# Designing a minibinder against UPF0201 protein DRN14_06465

The target is UPF0201 protein DRN14_06465 from Candidatus Thermoplasmatota.

Target sequence: MKMCMVKIRIRAPLWPTEDPRAVEEAIRNIFPDAVIRVGEGYVEGVSESLENLRELLRRERIRDAVREALRRCVRGDRIVFEFNKQAATVGRFSLGVGNVPLGDVEVEISGADPEEIIEYLTGKEKAKEKRSDYV

Starting binder: SKKEEKEKLEKLKKELEKLVNDPNASAEDINKSAKKLIKEAYDQFGDAFHIDYQYPGGPNPTPEQKKLQAEVGKEEGKRLIEEVEKQQ

Backbone model:
């Protein structure tokens, strides 16, 4: 059910006039439990929960596309990917397309088998045994 | 409906346009308006919409920093309006 024991490291660039609160918001919209630190030219965070990201992938109906993309993001015993900072600021998860001048938010997920992480994030939720007749 | 979506987008564009042309608009006001427009653009256009948007600001800005932040916000807001219009 839950993906325990993962460690999620998050890092985003912070530009000279950019409000660090907007970058923090982008991170927390994806990882609400993130503990955030602002440094010179960056914002970084640490999270231990994939629950909100999993819900976003379901609501946005992008689980299949993200599954295939994340499989290509496996680096040894961890997964490394980017997501769009501007979309996240308004609560939308979008995998980074690269070559964004203000940069994307980089994520590293470790502590569990990458295939188990990907299946947790992008696997279809089994219908609850009950309450099947409401939207 | 498509009509309602078009009207909503136009209303948000006009709101932001007013702020970017207002010499007294703050970065904070512009940022709030820009967020609404960006969210609506993502809702309507999905992944076809792309913007690399900076939200200027920071803690305890000096009067000079506030002025610069507002100037950056206005430039960013104008660019956002143009990007939304390209999608339409």
């Amino acid at each position: 059910m839950k993906m325990c024991m993962v460690k999620i490291r998050i890092r985003a660039p912070l530009w000279p006039t950019e409000d660090p609160r907007a970058v923090e918001e982008a991170i927390r919209n994806i990882f609400p439990d993130a503990v955030i630190r602002v440094g010179e030219g960056y914002v970084e965070g640490v999270s231990e929960s994939l629950e909100n990201l999993r819900e976003l992938l379901r609501r946005e109906r992008i689980r299949d596309a993200v599954r295939e993309a994340l499989r290509r993001c496996v680096r040894g015993d961890r997964i490394v990917f980017e997501f769009n900072k501007q979309a996240a600021t308004v609560g939308r998860f979008s995998l980074g397309v690269g070559n964004v001048p203000l940069g994307d938010v980089e994520v590293e997920i470790s502590g569990a088998d990458p295939e188990e992480i990907i299946e947790y994030l992008t696997g279809k939720e089994k219908a609850k045994e009950k309450r099947s007749d409401y939207v | 409906s498509k009509k309602e979506e078009k009207e909503k987008l136009e209303k948000l564009k006009k709101e932001l346009e007013k702020l970017v042309n207002d010499p007294n608009a703050s970065a904070e006001d512009i940022n709030k308006s820009a967020k609404k427009l960006i969210k609506e653009a993502y809702d309507q256009f999905g992944d076809a919409f792309h913007i690399d948007y900076q939200y200027p600001g920071g803690p305890n800005p000096t009067p000079e920093q506030k002025k610069l932040q507002a100037e950056v916000g206005k430039e960013e807001g104008k660019r956002l309006i143009e990007e939304v219009e390209k999608q339409q």

All structures and binding effects here, however plausible, are computed predictions and have not been measured.

## Loop positions 47 and 57

Problem: What does the binder loop mutation p.Asp47Glu do to the starting design?

Solution: It ranks far worse, so the start remains the incumbent, the best design so far. Asp47 only grazes target Ser94, yet lengthening it leaves no reliably predicted complex. So faint a contact does not explain the loss.

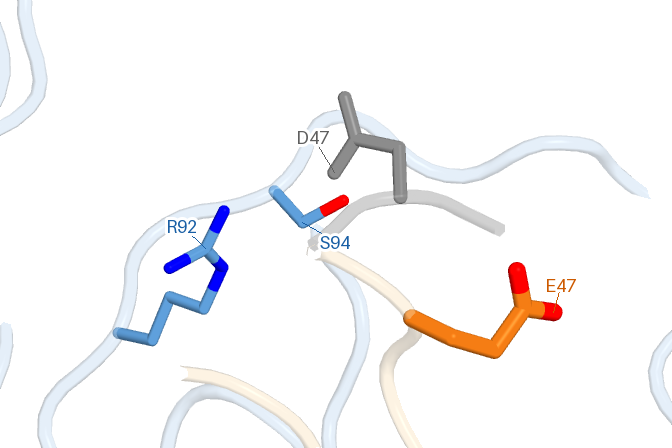
The p.Asp47Glu variant laid onto the earlier pose near target Arg92 and Ser94, with the old side chain gray, the new orange and target residues blue. Here and below, any dashes link polar atoms that lie close in one sampled model; only those that persist from model to model count as bonds in the text.

Problem: How does p.Gly57Ala, further along the loop, fare?

Solution: It ranks worse. Gly57 makes a backbone-to-backbone hydrogen bond with target Thr17, whereas the alanine variant has no dependable pose. Even a methyl group may crowd this spot or restrict the backbone.

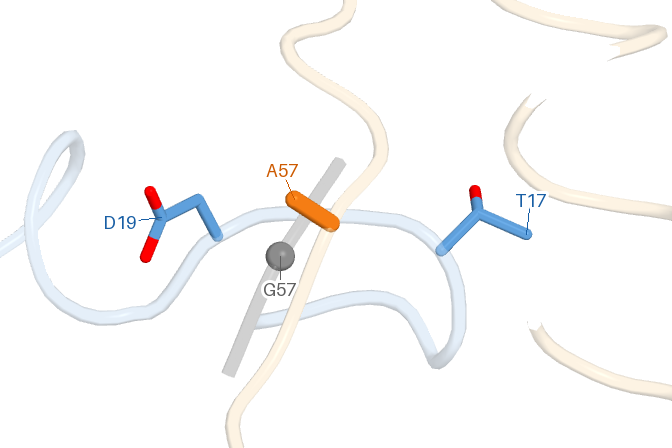
Close-up of p.Gly57Ala with target Thr17 and Asp19.

Problem: What about p.Gly57Lys?

Solution: This mutation ranks far worse. Glycine's bond to target Thr17 again gives way to an uncertain binding mode, suggesting that a long side chain fits even less well than a small one.

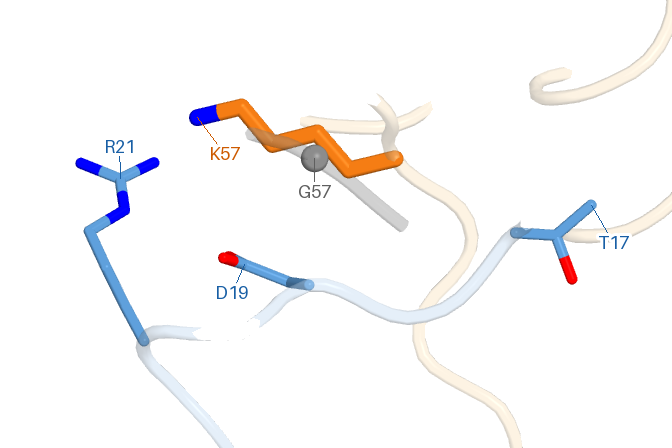
Close-up of p.Gly57Lys with target Thr17, Asp19 and Arg21.

Problem: Where does the loop mutation p.Asp47Asn land?

Solution: The design ranks far worse and cannot be placed with confidence. Asparagine keeps the size and glutamate keeps the charge, so position 47 seems to need both, though its light touch on target Ser94 does not show why.

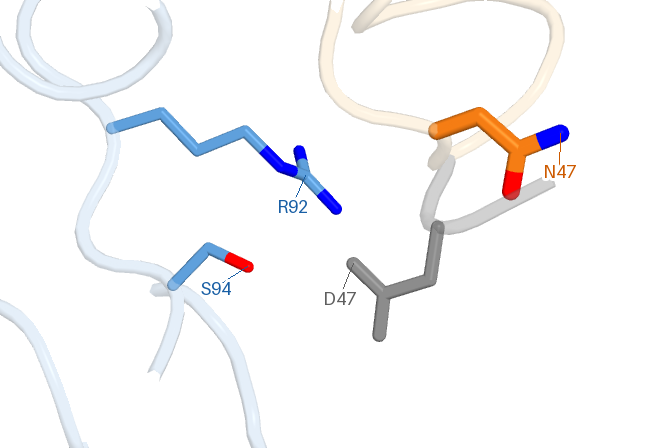
The p.Asp47Asn variant laid onto the earlier pose near target Arg92 and Ser94.

## Helix 2 and the neighbouring loop

Problem: What follows from p.Lys35Glu in the binder's helix 2?

Solution: Reversing the charge ranks worse. Lys35 forms a salt bridge with Glu25 on a target helix. Glu35 puts a negative charge beside that same residue, probably replacing attraction with repulsion.

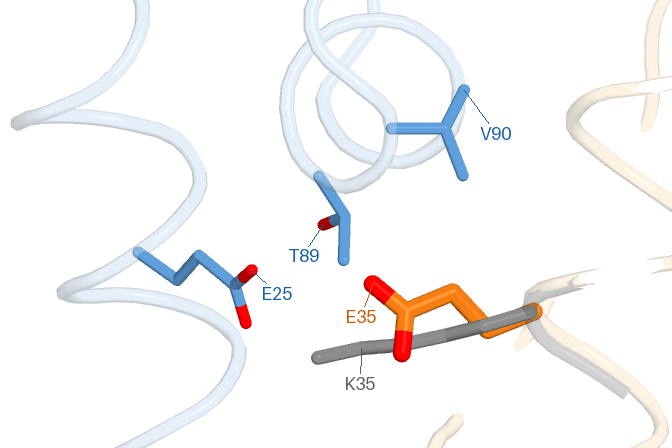
Close-up of p.Lys35Glu with target Glu25, Thr89 and Val90.

Problem: How does the loop mutation p.Asp52Glu compare with the incumbent?

Solution: It ranks better and becomes the incumbent. Asp52 lies against target loop residues Val100, Pro101 and Leu102 and hydrogen-bonds to the Leu102 backbone. Glu52 keeps all but the Val100 contact, while binder Leu68 loses its packing on target Thr17. The longer acid may reach more comfortably, but no new contact explains the gain.

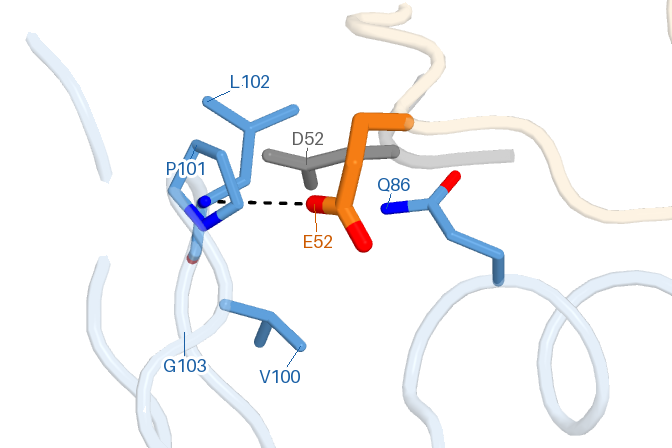
Close-up of p.Asp52Glu with target Gln86, Val100, Pro101, Leu102 and Gly103.

Problem: What is the effect of p.Pro56Gly in the same loop?

Solution: The variant ranks worse. Either residue only brushes target Thr17 and Asp19, but the neighbouring Gly57 loses its backbone bond to Thr17. Proline's rigid ring probably holds the loop in position for that bond.

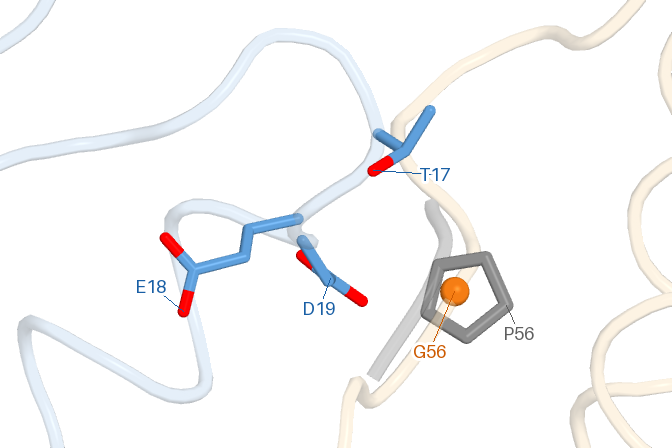
Close-up of p.Pro56Gly with target Thr17, Glu18 and Asp19.

Problem: How does p.Glu28Lys, in helix 2, turn out?

Solution: It ranks worse. Neither residue touches the target consistently, so the contacts offer no explanation.

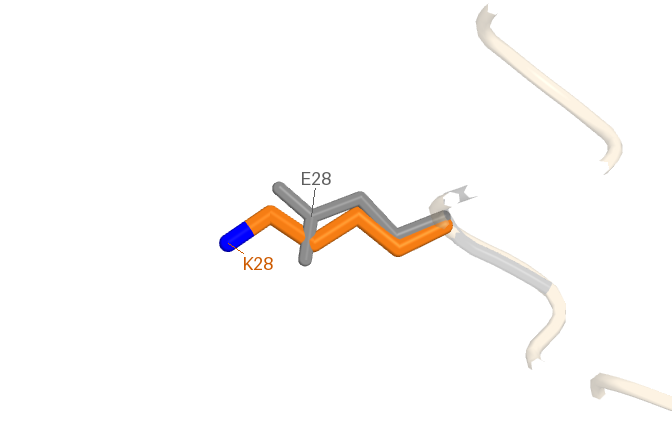
Close-up of p.Glu28Lys, with no target residue near enough to draw.

Problem: What happens with the loop mutation p.Tyr53Phe?

Solution: Removing the hydroxyl ranks better, and this design takes over as incumbent. Both residues hydrogen-bond through their backbone to Gln86 on a target helix. The unchanged contact leaves the reason open, though a less polar ring may suit the site.

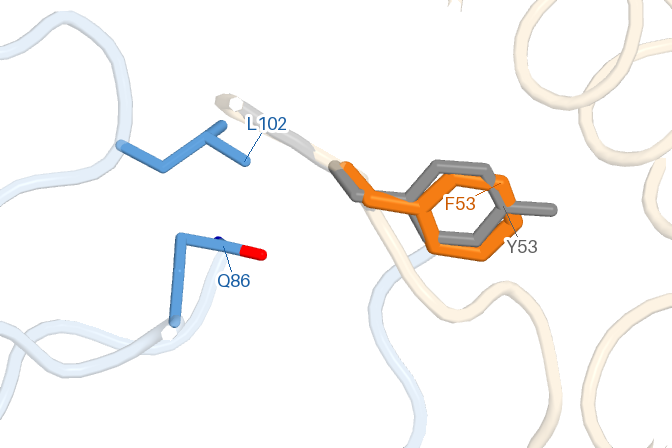
Close-up of p.Tyr53Phe with target Gln86 and Leu102.

Problem: What does p.Ile38Phe do in helix 2?

Solution: It ranks better and is carried forward. Ile38 rests on target Val90, while Phe38 also covers Gln86 and Ala87, suggesting that the broad ring fills this helical surface more fully.

Other contacts shift too. Binder Lys35 gains packing on target Thr89, and binder Phe53 on Gln86. The salt bridge to target Arg92, made by binder Asp47 in the preceding incumbent, passes to Asp43. Binder Tyr42 loses its contact with Val90, and Glu52 its bond to the Leu102 backbone.

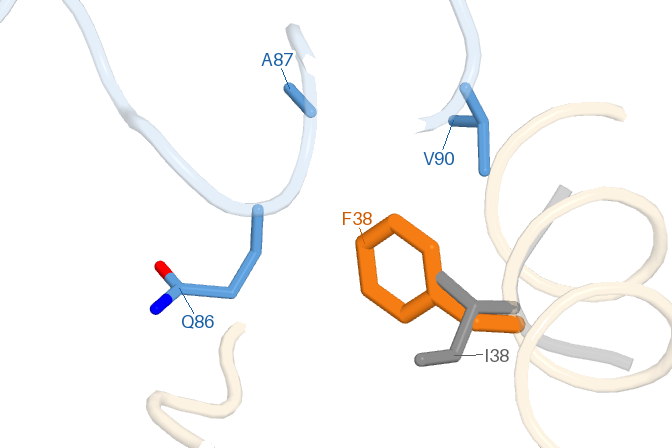
Close-up of p.Ile38Phe with target Gln86, Ala87 and Val90.

Problem: Where does p.Asp29Glu, also in helix 2, rank?

Solution: It ranks about level, and the incumbent stays. Neither acid has a lasting target contact, so the extra length appears to matter little.

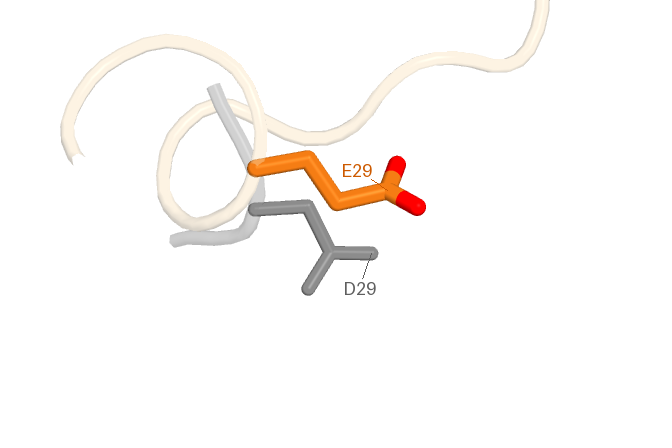
Close-up of p.Asp29Glu, with no target residue near enough to draw.

Problem: How does the loop respond to p.Phe53His?

Solution: This step ranks worse. His53 keeps the backbone bond to target Gln86 but loses phenylalanine's packing against it. Together with the tyrosine result, this suggests a preference for a nonpolar ring.

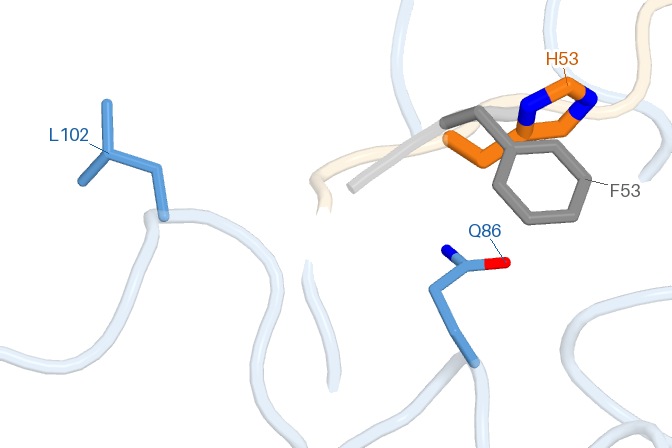
Close-up of p.Phe53His with target Gln86 and Leu102.

Problem: What comes of the loop mutation p.Gly57Tyr?

Solution: Tyrosine ranks far worse. The incumbent's Gly57 bonds to the target Thr17 backbone, but this variant has no trustworthy pose. Small, charged and aromatic replacements all lose, so the loop probably needs glycine's compactness or backbone freedom.

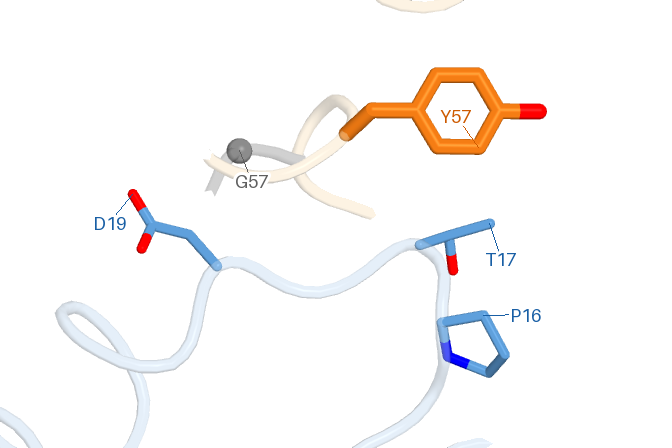
Close-up of p.Gly57Tyr with target Pro16, Thr17 and Asp19.

Problem: How does p.Phe38Arg fare in helix 2?

Solution: It ranks far worse. Phe38 covers target Gln86, Ala87 and Val90, whereas arginine yields no reliable complex. This largely nonpolar patch accepts isoleucine and favors phenylalanine, so burying a charge there is probably costly.

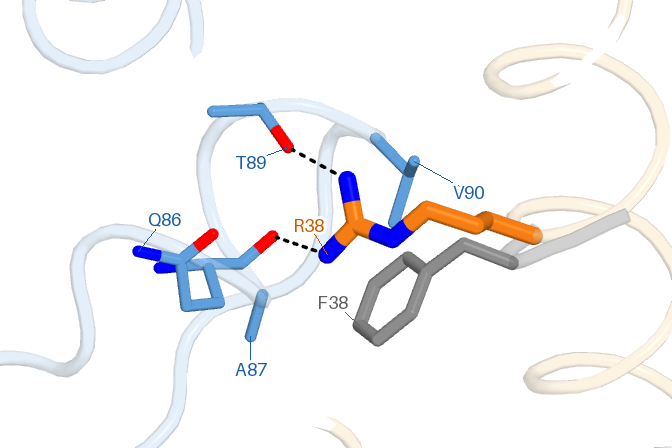
Close-up of p.Phe38Arg with target Gln86, Ala87, Thr89 and Val90.

Problem: What does p.Tyr55Arg do in the loop?

Solution: The mutation ranks far worse. Arg55 keeps tyrosine's backbone bond with target Asp19 and its packing on Ala22 and Thr89, and even adds a hydrogen bond to Thr89. Binder Lys35, however, loses its Thr89 contact. These changes hardly explain so large a drop, though a flexible charged chain may fit less snugly than a flat ring.

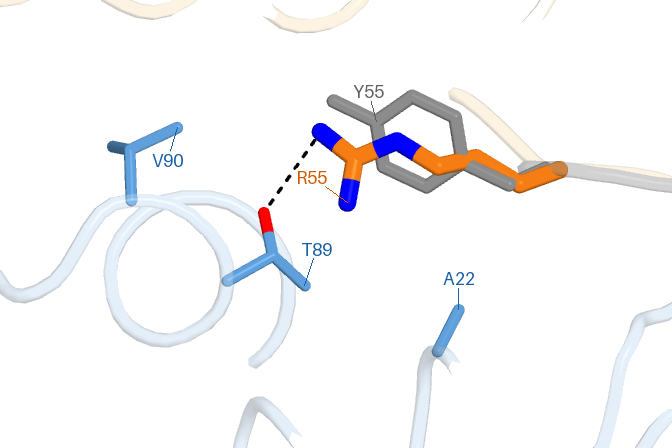
Close-up of p.Tyr55Arg with target Ala22, Thr89 and Val90.

Problem: What is the outcome of p.Lys35Ser in helix 2?

Solution: Serine ranks far worse, with no convincing pose. In this incumbent, Lys35 pairs with target Glu25 and lies across Thr89 and Val90. Serine lacks the charge and glutamate reverses it, so a positive group with a long reach seems important.

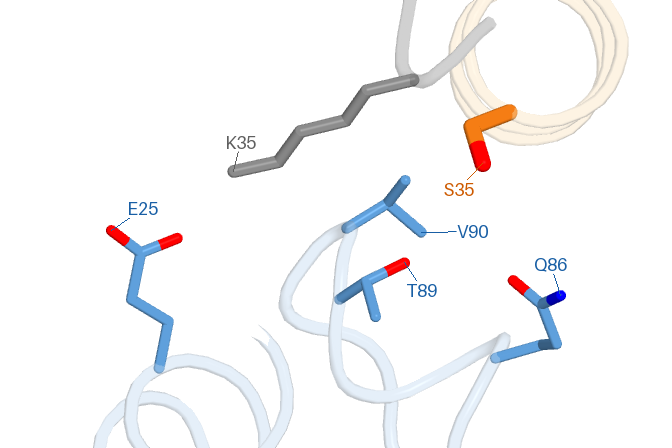
Close-up of p.Lys35Ser with target Glu25, Gln86, Thr89 and Val90.

## Helix 3

Problem: How does p.Leu68Ser, in the binder's helix 3, compare?

Solution: It ranks about the same, leaving the incumbent in place. Leu68 sits against target Thr17 in this incumbent, while Ser68 only skims it, so that packing appears to contribute little.

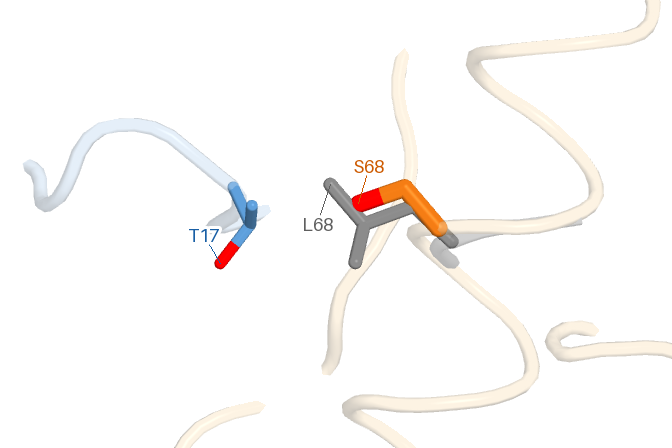
Close-up of p.Leu68Ser with target Thr17.

## What the target wants from a binder

The best design carries p.Ile38Phe, p.Asp52Glu and p.Tyr53Phe. It ranks far better than the start, and its interface is predicted with confidence.

Final binder: SKKEEKEKLEKLKKELEKLVNDPNASAEDINKSAKKLFKEAYDQFGDAFHIEFQYPGGPNPTPEQKKLQAEVGKEEGKRLIEEVEKQQ

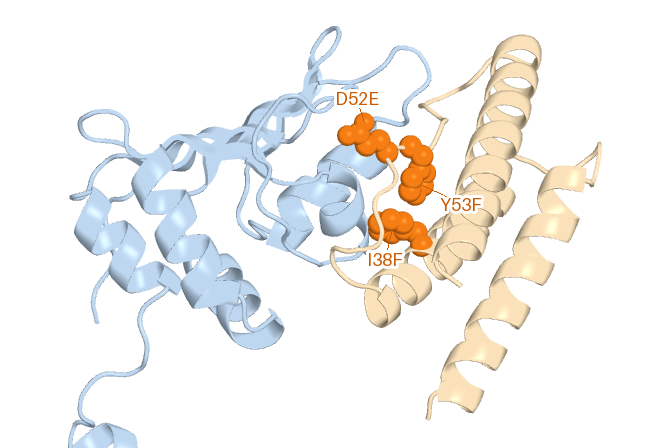
The final complex, with the target pale blue, the binder pale orange and side chains that differ from the start as orange spheres.

On the binder's helix 2, the predictions favor a long, positive side chain at position 35, facing target Glu25, and a broad hydrophobic ring at 38, over target Gln86, Ala87 and Val90. Binder Lys39 also packs on Val90, Tyr42 on Ala87 and Arg92, and Asp43 pairs with Arg92, though no step tests these positions.

In the binder's loop, they favor aspartate at 47, glutamate at 52 (which ends up against target Val100), phenylalanine at 53 beside Gln86, and tyrosine at 55 over Ala22 and Thr89. Proline at 56 and glycine at 57 appear to preserve the backbone bond to target Thr17. Binder Gln54, also untested, hydrogen-bonds to Thr17 and the Glu18 backbone. On helix 3, Leu68 and Val72 both meet Thr17, but position 68 tolerates serine.

The predictions argue against an acidic or short residue at binder position 35, arginine at 38 or 55, a polar ring at 53, glycine at 56, and replacing Asp47 or Gly57. They also disfavor lysine at 28, even though that position has no persistent contact with the target.